# Notebook: a nanobody against an acidic patch on a RidA-type deaminase

The chemical problem here was a crowded, negatively charged surface. The target was a reactive intermediate/imine deaminase from Bacteroidota, a family that clears reactive enamine and imine intermediates. The chosen site combined a loop rich in glutamates, a short greasy stretch beside it, and a helix face carrying more acids. A binder had to answer the charge without losing its grip on the greasy part. The binder was a nanobody, a single antibody domain that makes contact mainly through three loops, CDR1 to CDR3.

All structures and binding effects below were computed by a model, not measured at the bench.

Target sequence (possibly one domain of the protein): MTKHLHTDDAASPVASYSQAVKAGDLVFVSGCIPLNPETRLLEEETIEEATAQCLDNVKNILIGAGLGLEDIVKASVFMINREDYSGMDKTYASILTKPYPAREAVFVAGLPKDARVEISVIAKSR
Starting nanobody: DVQLVESGGGSVQAGGSLRLSCAASGRSISDFVVAWFRQAPGKEREFVVAIDESRGYTSYADSVKGRFTISVDNAKDTVYLQMNSLKPEDTAVYYCAAYDRRDGPVKRLSYWGLGTQVTVSS

In silico complex, binder last:
Amino acid sequence: MTKHLHTDDAASPVASYSQAVKAGDLVFVSGCIPLNPETRLLEEETIEEATAQCLDNVKNILIGAGLGLEDIVKASVFMINREDYSGMDKTYASILTKPYPAREAVFVAGLPKDARVEISVIAKSR
Amino acid sequence: DVQLVESGGGSVQAGGSLRLSCAASGRSISDFVVAWFRQAPGKEREFVVAIDESRGYTSYADSVKGRFTISVDNAKDTVYLQMNSLKPEDTAVYYCAAYDRRDGPVKRLSYWGLGTQVTVSS
């Protein structure tokens, strides 16, 4: 059964997508940009701040599904600037715990709201 | 740490204008991202606008875009909300909030004023 999930502790969707969809044992989390859910401003003065905000938004969506960051099995990271990779990875590693999920990281021409990073995840129910 | 005092509320006919002020004391307003929220009776508090003046970012709720304008006077440690083309739906208590920029982006500590009433009559 497919279930659409929502929390006010992460940025609300502004378009035709759900924050997350549960399909069987998997939860698919829409890409999170570093949008502060209270002020609706991007928290991205540094890539470290931006990565932390993205992962906090992801975490809050997962908590709404009864899961945590430790349940992530795949992460997709989209960035604008190649120079941001190491700061992103350092922050990502400090927030997630081993064993790390499968990951892809790509550099793209642009992101919503001119964000510098976006992170989406797939998590598995325990 | 910072104290916020709103003023400028009152009653106005639909189509009218009001300007709200949020005066900060104890710390400089430049240390904060500042937002306005509003709450109508029986409703949840809703976002109106936020400004990070030091970075030049502003975000408006869709319901107020084109009608409301936020600005900052750093010399007076005051944030203003100019509200034009007011509608009865804008009737609410308006709150000023400050989010400390010195802490990391996931910090949830905020400072709030006591609010000012805005009433828009038909």

Residues are numbered sequentially along each chain, not by an antibody scheme. In the starting model, the nanobody's Val33 (CDR1), Phe47 (framework) and Ala50 (CDR2) packed around target Thr39, with Phe47 also on Arg40 and Ala50 on Leu41. The Ser59 side chain hydrogen-bonded to the backbone of Arg40. In CDR3, Tyr99 met Glu38 and Thr39, Pro105 met Glu43 and Glu49, and Val106 met Ala52 and Asp56. Framework Glu44 lay close to target Asp8, a pairing of like charges. This design was the first parent.

## 1. Positions 50, 55, 57 and 99

This mutant carried valine in place of Ala50, alanine in place of Arg55, tryptophan in place of Tyr57 and arginine in place of Tyr99. Ala50 packed on target Thr39 and Leu41; Arg55 brushed Glu43 and Glu45; Tyr57 grazed Leu41; Tyr99 hydrogen-bonded to Glu38 and packed on Thr39.

Following these mutations, the modelled complex showed severely impaired binding, and the parent stayed. The model could not place the mutant reliably, so no new contacts could be read. Removing Arg55's positive charge beside two glutamates may have contributed.

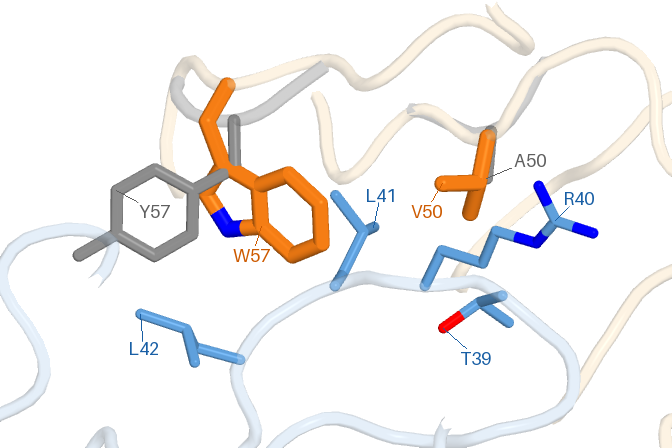
Tryptophan in place of Tyr57 and valine in place of Ala50, laid onto the parent's pose near target Thr39, Arg40, Leu41 and Leu42; old side chains are gray, new ones orange and target residues blue. The close-ups each come from a single predicted structure, whose polar contacts are dashed; the description keeps to bonds found in a majority of the models.

## 2. Positions 50, 55, 58 and 106

Here leucine stood in place of Ala50, lysine in place of Arg55, glutamate in place of Thr58 and asparagine in place of Val106. Thr58 had only grazed target Leu41, while Val106 packed on Ala52 and Asp56.

Our calculations indicated that this set strongly disfavored complex formation with the target. The parent was kept. Again the pose was too uncertain to interpret. Glutamate at 58 added negative charge near an already acidic surface, a plausible part of the loss.

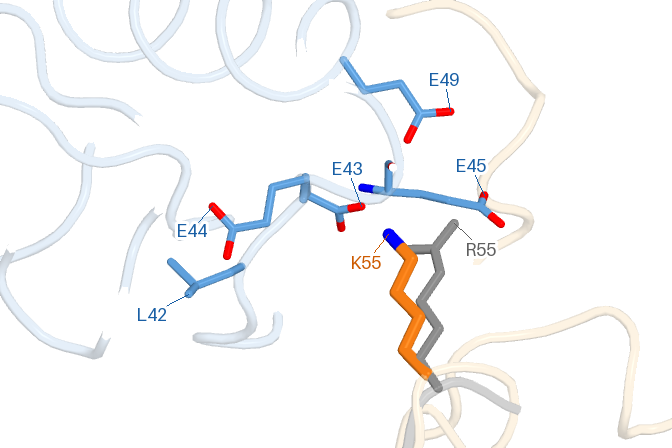
Lysine in place of Arg55, laid onto the parent's pose, with target Leu42, Glu43, Glu44, Glu45 and Glu49.

## 3. Positions 50, 58, 105 and 106

The mutations were methionine in place of Ala50, valine in place of Thr58, and threonine in place of both Pro105 and Val106. Pro105 packed on target Glu43 and Glu49, next to Val106's contacts on the helix.

With these applied, contact with the target was predicted to weaken greatly, so the parent did not change. No dependable pose emerged. Threonine is more polar than proline or valine, which may have suited the CDR3 packing less well, but the four mutations cannot be separated.

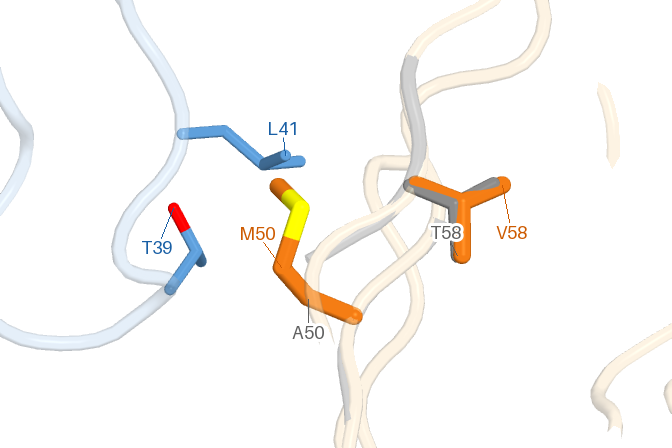
Methionine in place of Ala50 and valine in place of Thr58, laid onto the parent's pose, with target Thr39 and Leu41.

## 4. Positions 52 and 57

This mutant had isoleucine in place of Asp52 and phenylalanine in place of Tyr57. Both old CDR2 residues made only light contact with target Leu41.

Carrying both, the binder was predicted to be greatly impaired in binding relative to the parent, which was retained. The new arrangement could not be modelled with confidence, and such slight original contacts do not explain so large a drop.

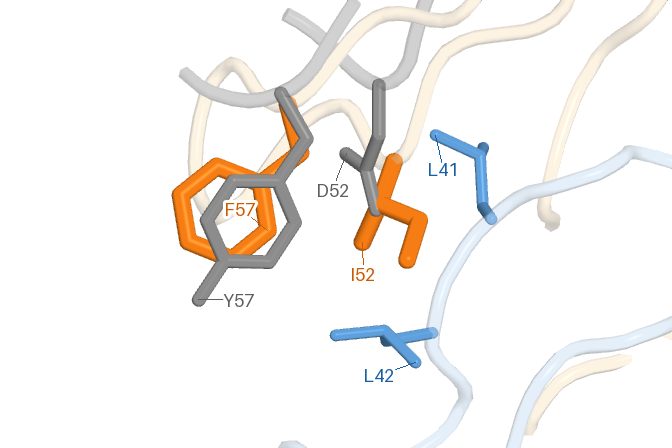
Isoleucine in place of Asp52 and phenylalanine in place of Tyr57, with target Leu41 and Leu42.

## 5. Positions 55 and 99

Asparagine went in place of Arg55, which brushed target Glu43 and Glu45, and tryptophan in place of Tyr99, which held Glu38 and Thr39.

Predicted binding to the target, given this pair, dropped steeply. The parent stood. The pose was unreliable. Asparagine has no charge to offer the glutamates, and this may have mattered.

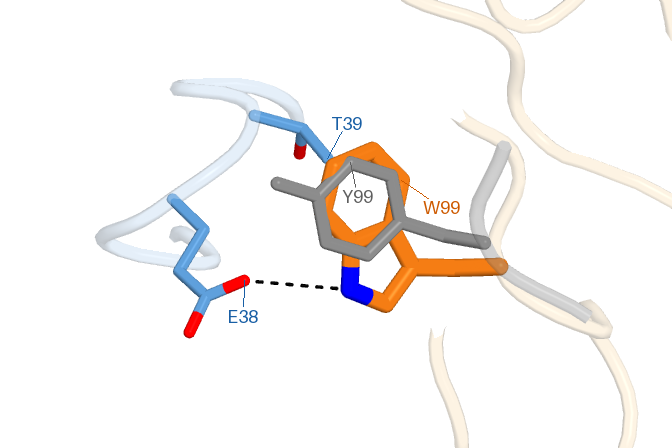
Tryptophan in place of Tyr99, with target Glu38 and Thr39.

## 6. Positions 55 and 101

Serine replaced Arg55, and glutamate replaced Arg101, a CDR3 residue that lightly touched target Glu45.

Following the two mutations, the modelled complex showed heavily impaired binding, and the parent carried on. Contacts could not be assigned. Two positive charges had been lost near the glutamates and a negative one added, so repulsion is a reasonable inference.

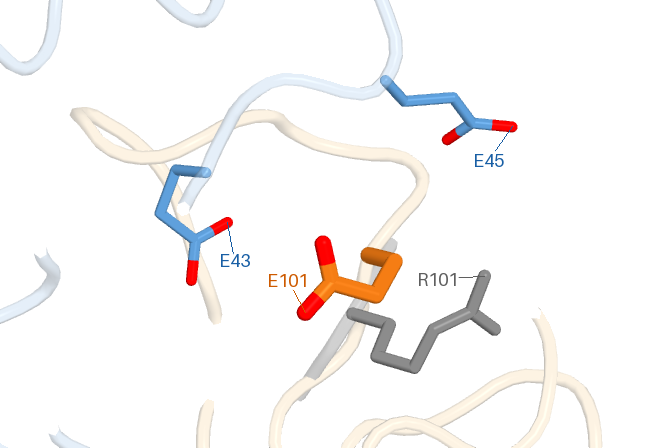
Glutamate in place of Arg101, with target Glu43 and Glu45.

## 7. Positions 99 and 106

Phenylalanine stood in place of Tyr99, which hydrogen-bonded to target Glu38, and tyrosine in place of Val106, which packed on Ala52 and Asp56.

Our calculations indicated that this pair disfavored complex formation with the target, clearly though less drastically than the mutants above. The parent remained. The pose was again uncertain. Phenylalanine lacks the hydroxyl of tyrosine and so could not replace its hydrogen bond.

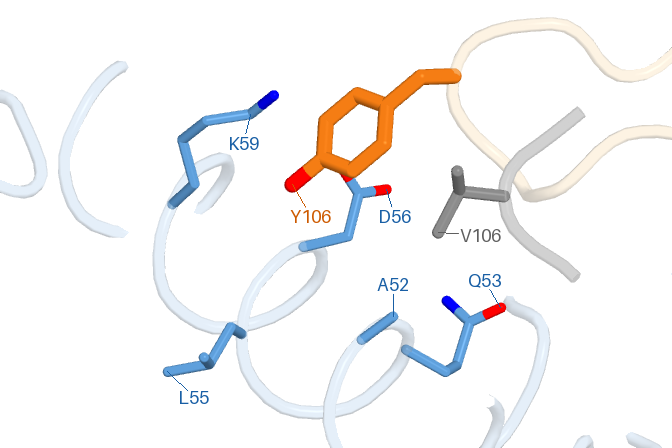
Tyrosine in place of Val106, laid onto the parent's pose, with target Ala52, Gln53, Leu55, Asp56 and Lys59.

## 8. Positions 52 and 99

Serine took the place of Asp52, which grazed target Leu41, and lysine the place of Tyr99, with its contacts to Glu38 and Thr39.

With this pair applied, contact with the target was predicted to persist at about the same strength, and the parent was not replaced. Ser52 still grazed Leu41. Lys99 only skimmed Asn36 and Glu43, but binder Arg108 and Leu109 now packed on Glu38, and Leu109's backbone hydrogen-bonded to it. These gains may have offset the loss of tyrosine.

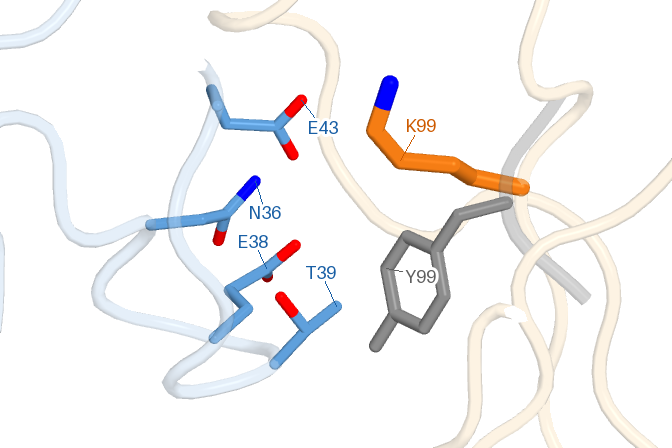
Lysine in place of Tyr99, with target Asn36, Glu38, Thr39 and Glu43.

## 9. Positions 50, 52, 99 and 106

The mutations were serine in place of Ala50, glutamate in place of Asp52, isoleucine in place of Tyr99 and leucine in place of Val106. The old residues covered target Thr39 and Leu41, Glu38, and the Ala52–Asp56 helix face.

Carrying all four, the binder was predicted to be far poorer in binding than the parent, which was kept. No trustworthy pose was available. Isoleucine cannot make tyrosine's side-chain hydrogen bond, one possible factor among four.

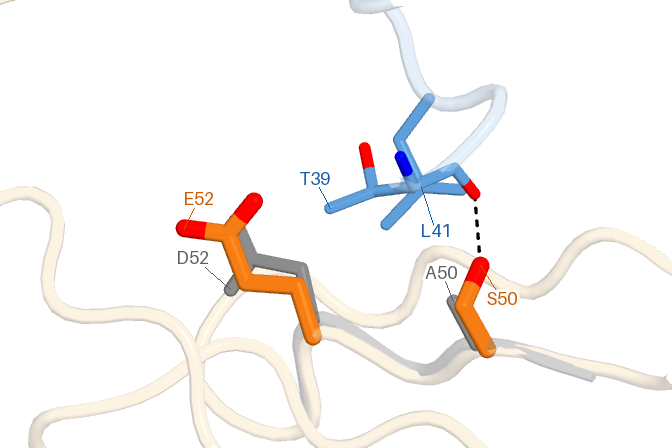
Serine in place of Ala50 and glutamate in place of Asp52, with target Thr39 and Leu41.

## 10. Positions 50 and 105

Glutamine replaced Ala50, which packed on target Thr39 and Leu41, and arginine replaced Pro105, which packed on Glu43 and Glu49.

Predicted binding to the target, given these mutations, dropped plainly, and the parent held its place. The model did not settle on a pose. Arginine's charge should have suited the nearby glutamates, so the result is not explained by charge; the larger, polar glutamine may have fitted poorly.

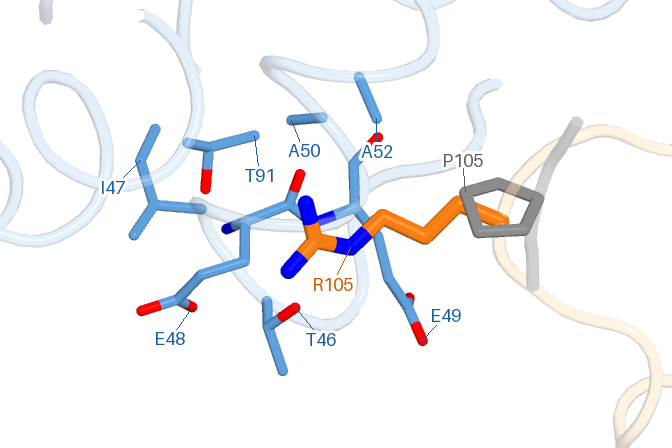
Arginine in place of Pro105, laid onto the parent's pose, with target Thr46, Ile47, Glu48, Glu49, Ala50, Ala52 and Thr91.

## 11. Positions 106 and 107

This mutant had proline in place of Val106, which packed on target Ala52 and Asp56, and arginine in place of Lys107, which made no steady contact.

Following these mutations, the modelled complex showed greatly improved binding, and the mutant became the new parent. Arg107 formed salt bridges with Glu43 and Glu49, and its backbone hydrogen-bonded to Asn36. Pro106 kept only the Asp56 contact. Nearby, Tyr99 now hydrogen-bonded to Glu43, Pro105 packed on Ala52 instead of Glu43, and Leu109's backbone bonded to Glu38, while Val33 lost its packing on Thr39. The salt bridges are the likeliest source of the gain, though the two mutations were not tested apart.

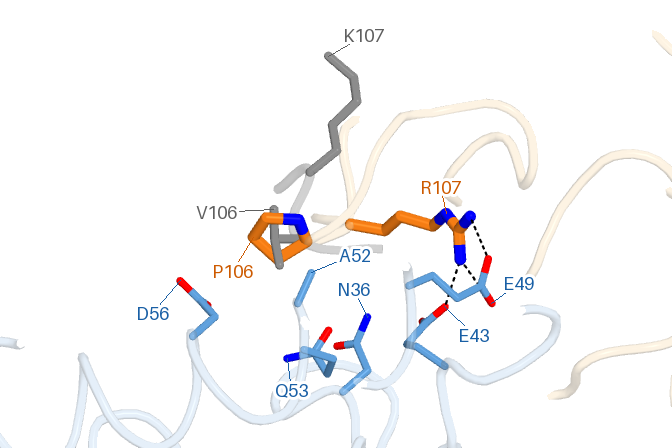
Arginine in place of Lys107 and proline in place of Val106, with target Asn36, Glu43, Glu49, Ala52, Gln53 and Asp56.

## 12. Positions 33, 59, 101 and 106

On the new parent, methionine replaced Val33, glutamine Ser59, tyrosine Arg101 and lysine Pro106. Val33 now only grazed target Thr39 and Leu41, Ser59 hydrogen-bonded to the backbone of Arg40, Arg101 made no steady contact, and Pro106 packed on Asp56.

Our calculations indicated that this set strongly disfavored complex formation with the target, leaving the parent in place. The pose was not reliable. Glutamine is longer than serine and may not have preserved its hydrogen bond.

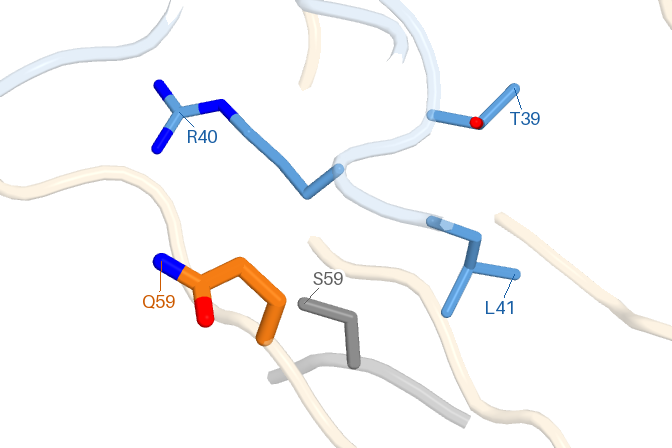
Glutamine in place of Ser59, with target Thr39, Arg40 and Leu41.

## 13. Positions 106 and 109

Threonine stood in place of Pro106, which packed on target Asp56, and serine in place of Leu109, which packed on Glu38 and Thr39 and whose backbone hydrogen-bonded to Glu38.

With both applied, contact with the target was predicted to weaken severely; the parent was unchanged. Thr106 still packed on Asp56, but Ser109 made no steady contact. Tyr99's bond to Glu43 and the Arg107 backbone bond to Asn36 also disappeared. Serine is probably too small to replace leucine's packing.

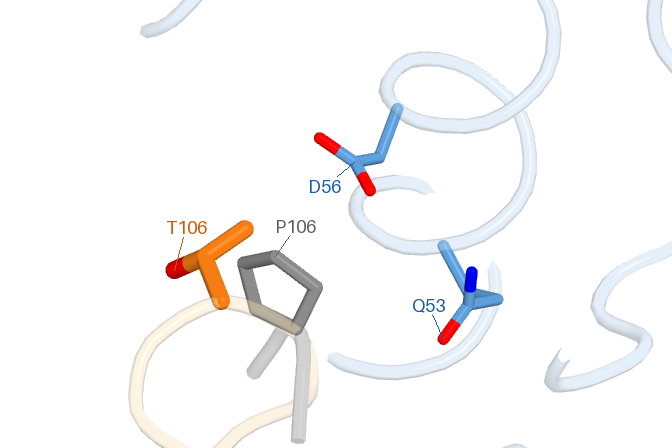
Threonine in place of Pro106, with target Gln53 and Asp56.

## 14. Positions 51 and 107

Valine replaced Ile51, a CDR2 residue grazing target Leu41, and tyrosine replaced Arg107, with its salt bridges to Glu43 and Glu49.

Carrying this pair, the binder was predicted to be impaired in binding relative to the parent, which stayed. Val51 touched Leu41 as lightly as before. Tyr107 turned to Asp56 and Lys59, hydrogen-bonding to both, but uncharged tyrosine could not keep the salt bridges, the probable reason for the drop.

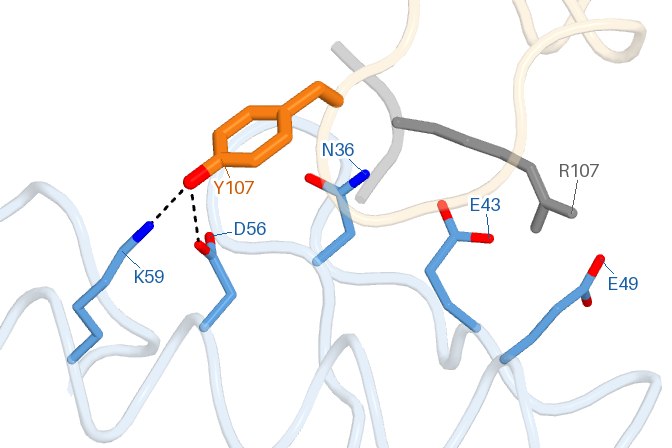
Tyrosine in place of Arg107, with target Asn36, Glu43, Glu49, Asp56 and Lys59.

## 15. Positions 34, 54, 57 and 110

The mutations were methionine in place of Val34, arginine in place of Ser54, leucine in place of Tyr57 and glutamine in place of Ser110. Only Tyr57 had touched the target, lightly, at Leu41.

Predicted binding to the target, given this set, rose clearly, and the mutant became the parent. Leu57 lightly touched both Leu41 and Leu42, while the other three new residues made no steady contact. The unmutated Arg55 gained a side-chain hydrogen bond to the backbone of Leu42. That bond may account for some of the gain, but no single mutation can be credited.

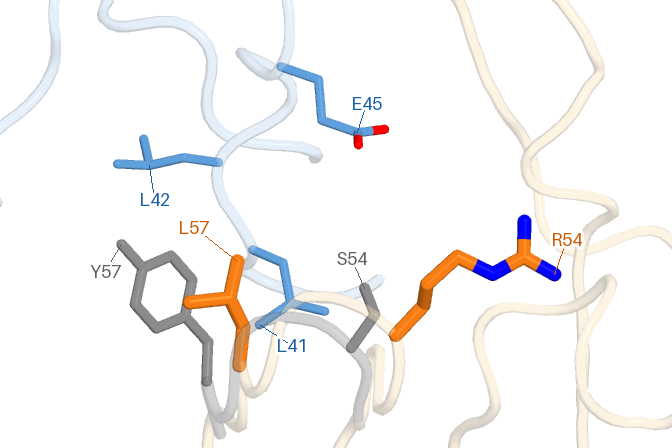
Leucine in place of Tyr57 and arginine in place of Ser54, with target Leu41, Leu42 and Glu45.

## 16. Positions 58, 59, 99 and 105

Phenylalanine replaced Thr58, threonine Ser59, asparagine Tyr99 and histidine Pro105. In this parent, Tyr99 packed on target Thr39 and hydrogen-bonded to Glu43, and Pro105 packed on Glu49 and Ala52.

Following these mutations, the modelled complex showed impaired binding, and the parent was retained. Thr59 kept the bond to Arg40's backbone but lost its packing on Leu41; His105 kept its neighbors; Phe58 still only grazed Leu41. Asn99 made no steady contact, and losing the aromatic ring there may have outweighed new salt bridges from Arg101 to Glu45 and Glu49.

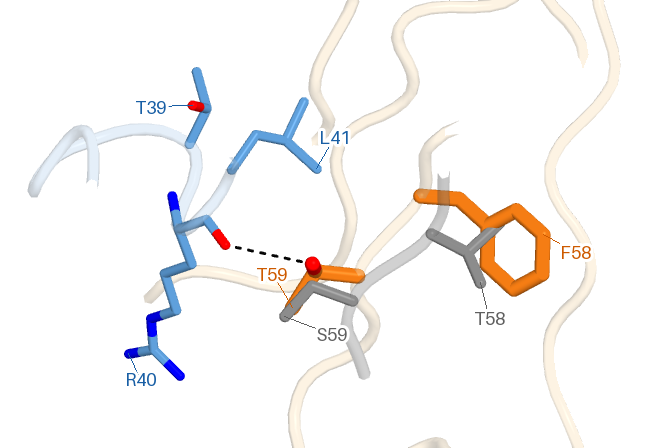
Threonine in place of Ser59 and phenylalanine in place of Thr58, with target Thr39, Arg40 and Leu41.

## 17. Positions 51 and 109

Phenylalanine replaced both Ile51, which grazed target Leu41, and Leu109, which held Glu38 and Thr39.

Our calculations indicated that this pair strongly disfavored complex formation with the target, so the parent continued. Phe109 kept all of leucine's listed contacts. Phe51 lost its touch on Leu41, and Ala50's packing there and Ser59's bond to Arg40 went too. The bulkier rings may have disturbed these neighbors.

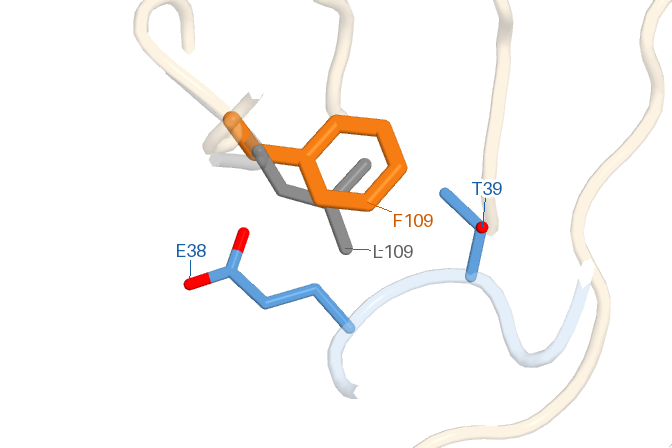
Phenylalanine in place of Leu109, with target Glu38 and Thr39.

## 18. Positions 33, 99, 107 and 108

Leucine replaced Val33, arginine Tyr99, valine Arg107 and asparagine Arg108. Arg107 held its two salt bridges, and Arg108 packed on target Glu38.

With these applied, contact with the target was predicted to weaken greatly, and the parent was kept. Leu33 packed on Thr39 and Leu41, Asn108 stayed on Glu38, and Arg99 formed a salt bridge with Glu43. Val107, however, merely skimmed Asn36. Uncharged valine could not hold Glu43 and Glu49, which probably cost more than the new contacts returned.

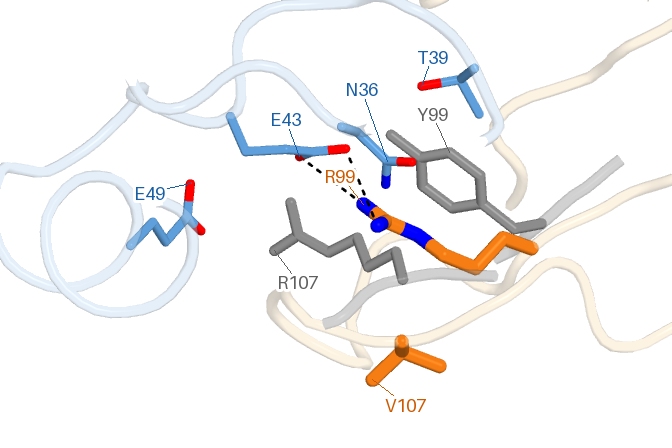
Valine in place of Arg107 and arginine in place of Tyr99, with target Asn36, Thr39, Glu43 and Glu49.

## The best design

The overall best was the mutant from entry 15, predicted to bind far better than the starting nanobody. It combined Met34, Arg54, Leu57, Pro106, Arg107 and Gln110.

Final sequence: DVQLVESGGGSVQAGGSLRLSCAASGRSISDFVMAWFRQAPGKEREFVVAIDERRGLTSYADSVKGRFTISVDNAKDTVYLQMNSLKPEDTAVYYCAAYDRRDGPPRRLQYWGLGTQVTVSS

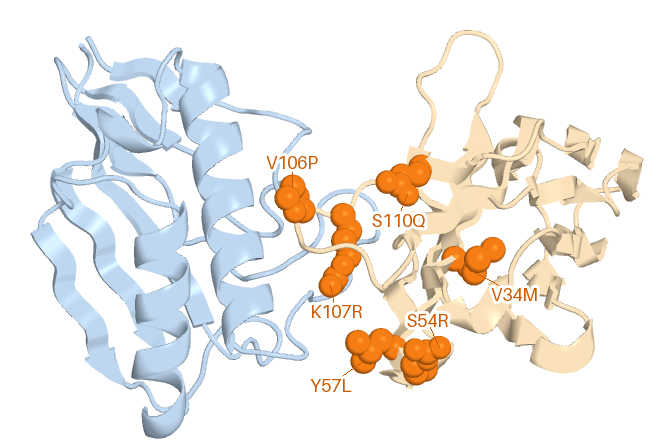
The whole final complex, with the target pale blue, the binder pale orange and the side chains that differ from the start shown as orange spheres.

## What this target wants from a binder

The predictions favor arginine at 107 most clearly. It bridged target Glu43 and Glu49, and both mutants that replaced it, with tyrosine or valine, were predicted to be worse. Arginine at 55 also looks worth keeping: in the final model it reached Glu43, Glu45 and the backbone of Leu42, and alanine, lysine, asparagine and serine there all appeared in losing sets.

Around Thr39, Arg40 and Leu41, the predictions favor a close fit: small alanine at 50, serine at 59 for its bond to Arg40's backbone, and leucine at 109, where neither serine nor phenylalanine came through. Against the helix, proline at 105 and 106 belonged to the best design. Tyrosine at 99 is favored less firmly, since lysine there, alongside serine at 52, came out about level.

The predictions advise against adding acids near the glutamates, and against trusting positive charge alone: arginine at 99 or 105 and lysine at 106 all sat in losing sets. Most mutations were tested in groups, so these preferences remain tentative, except that position 107 has contact changes to support it. Glu44, still close to target Asp8, was never varied and remains an open question.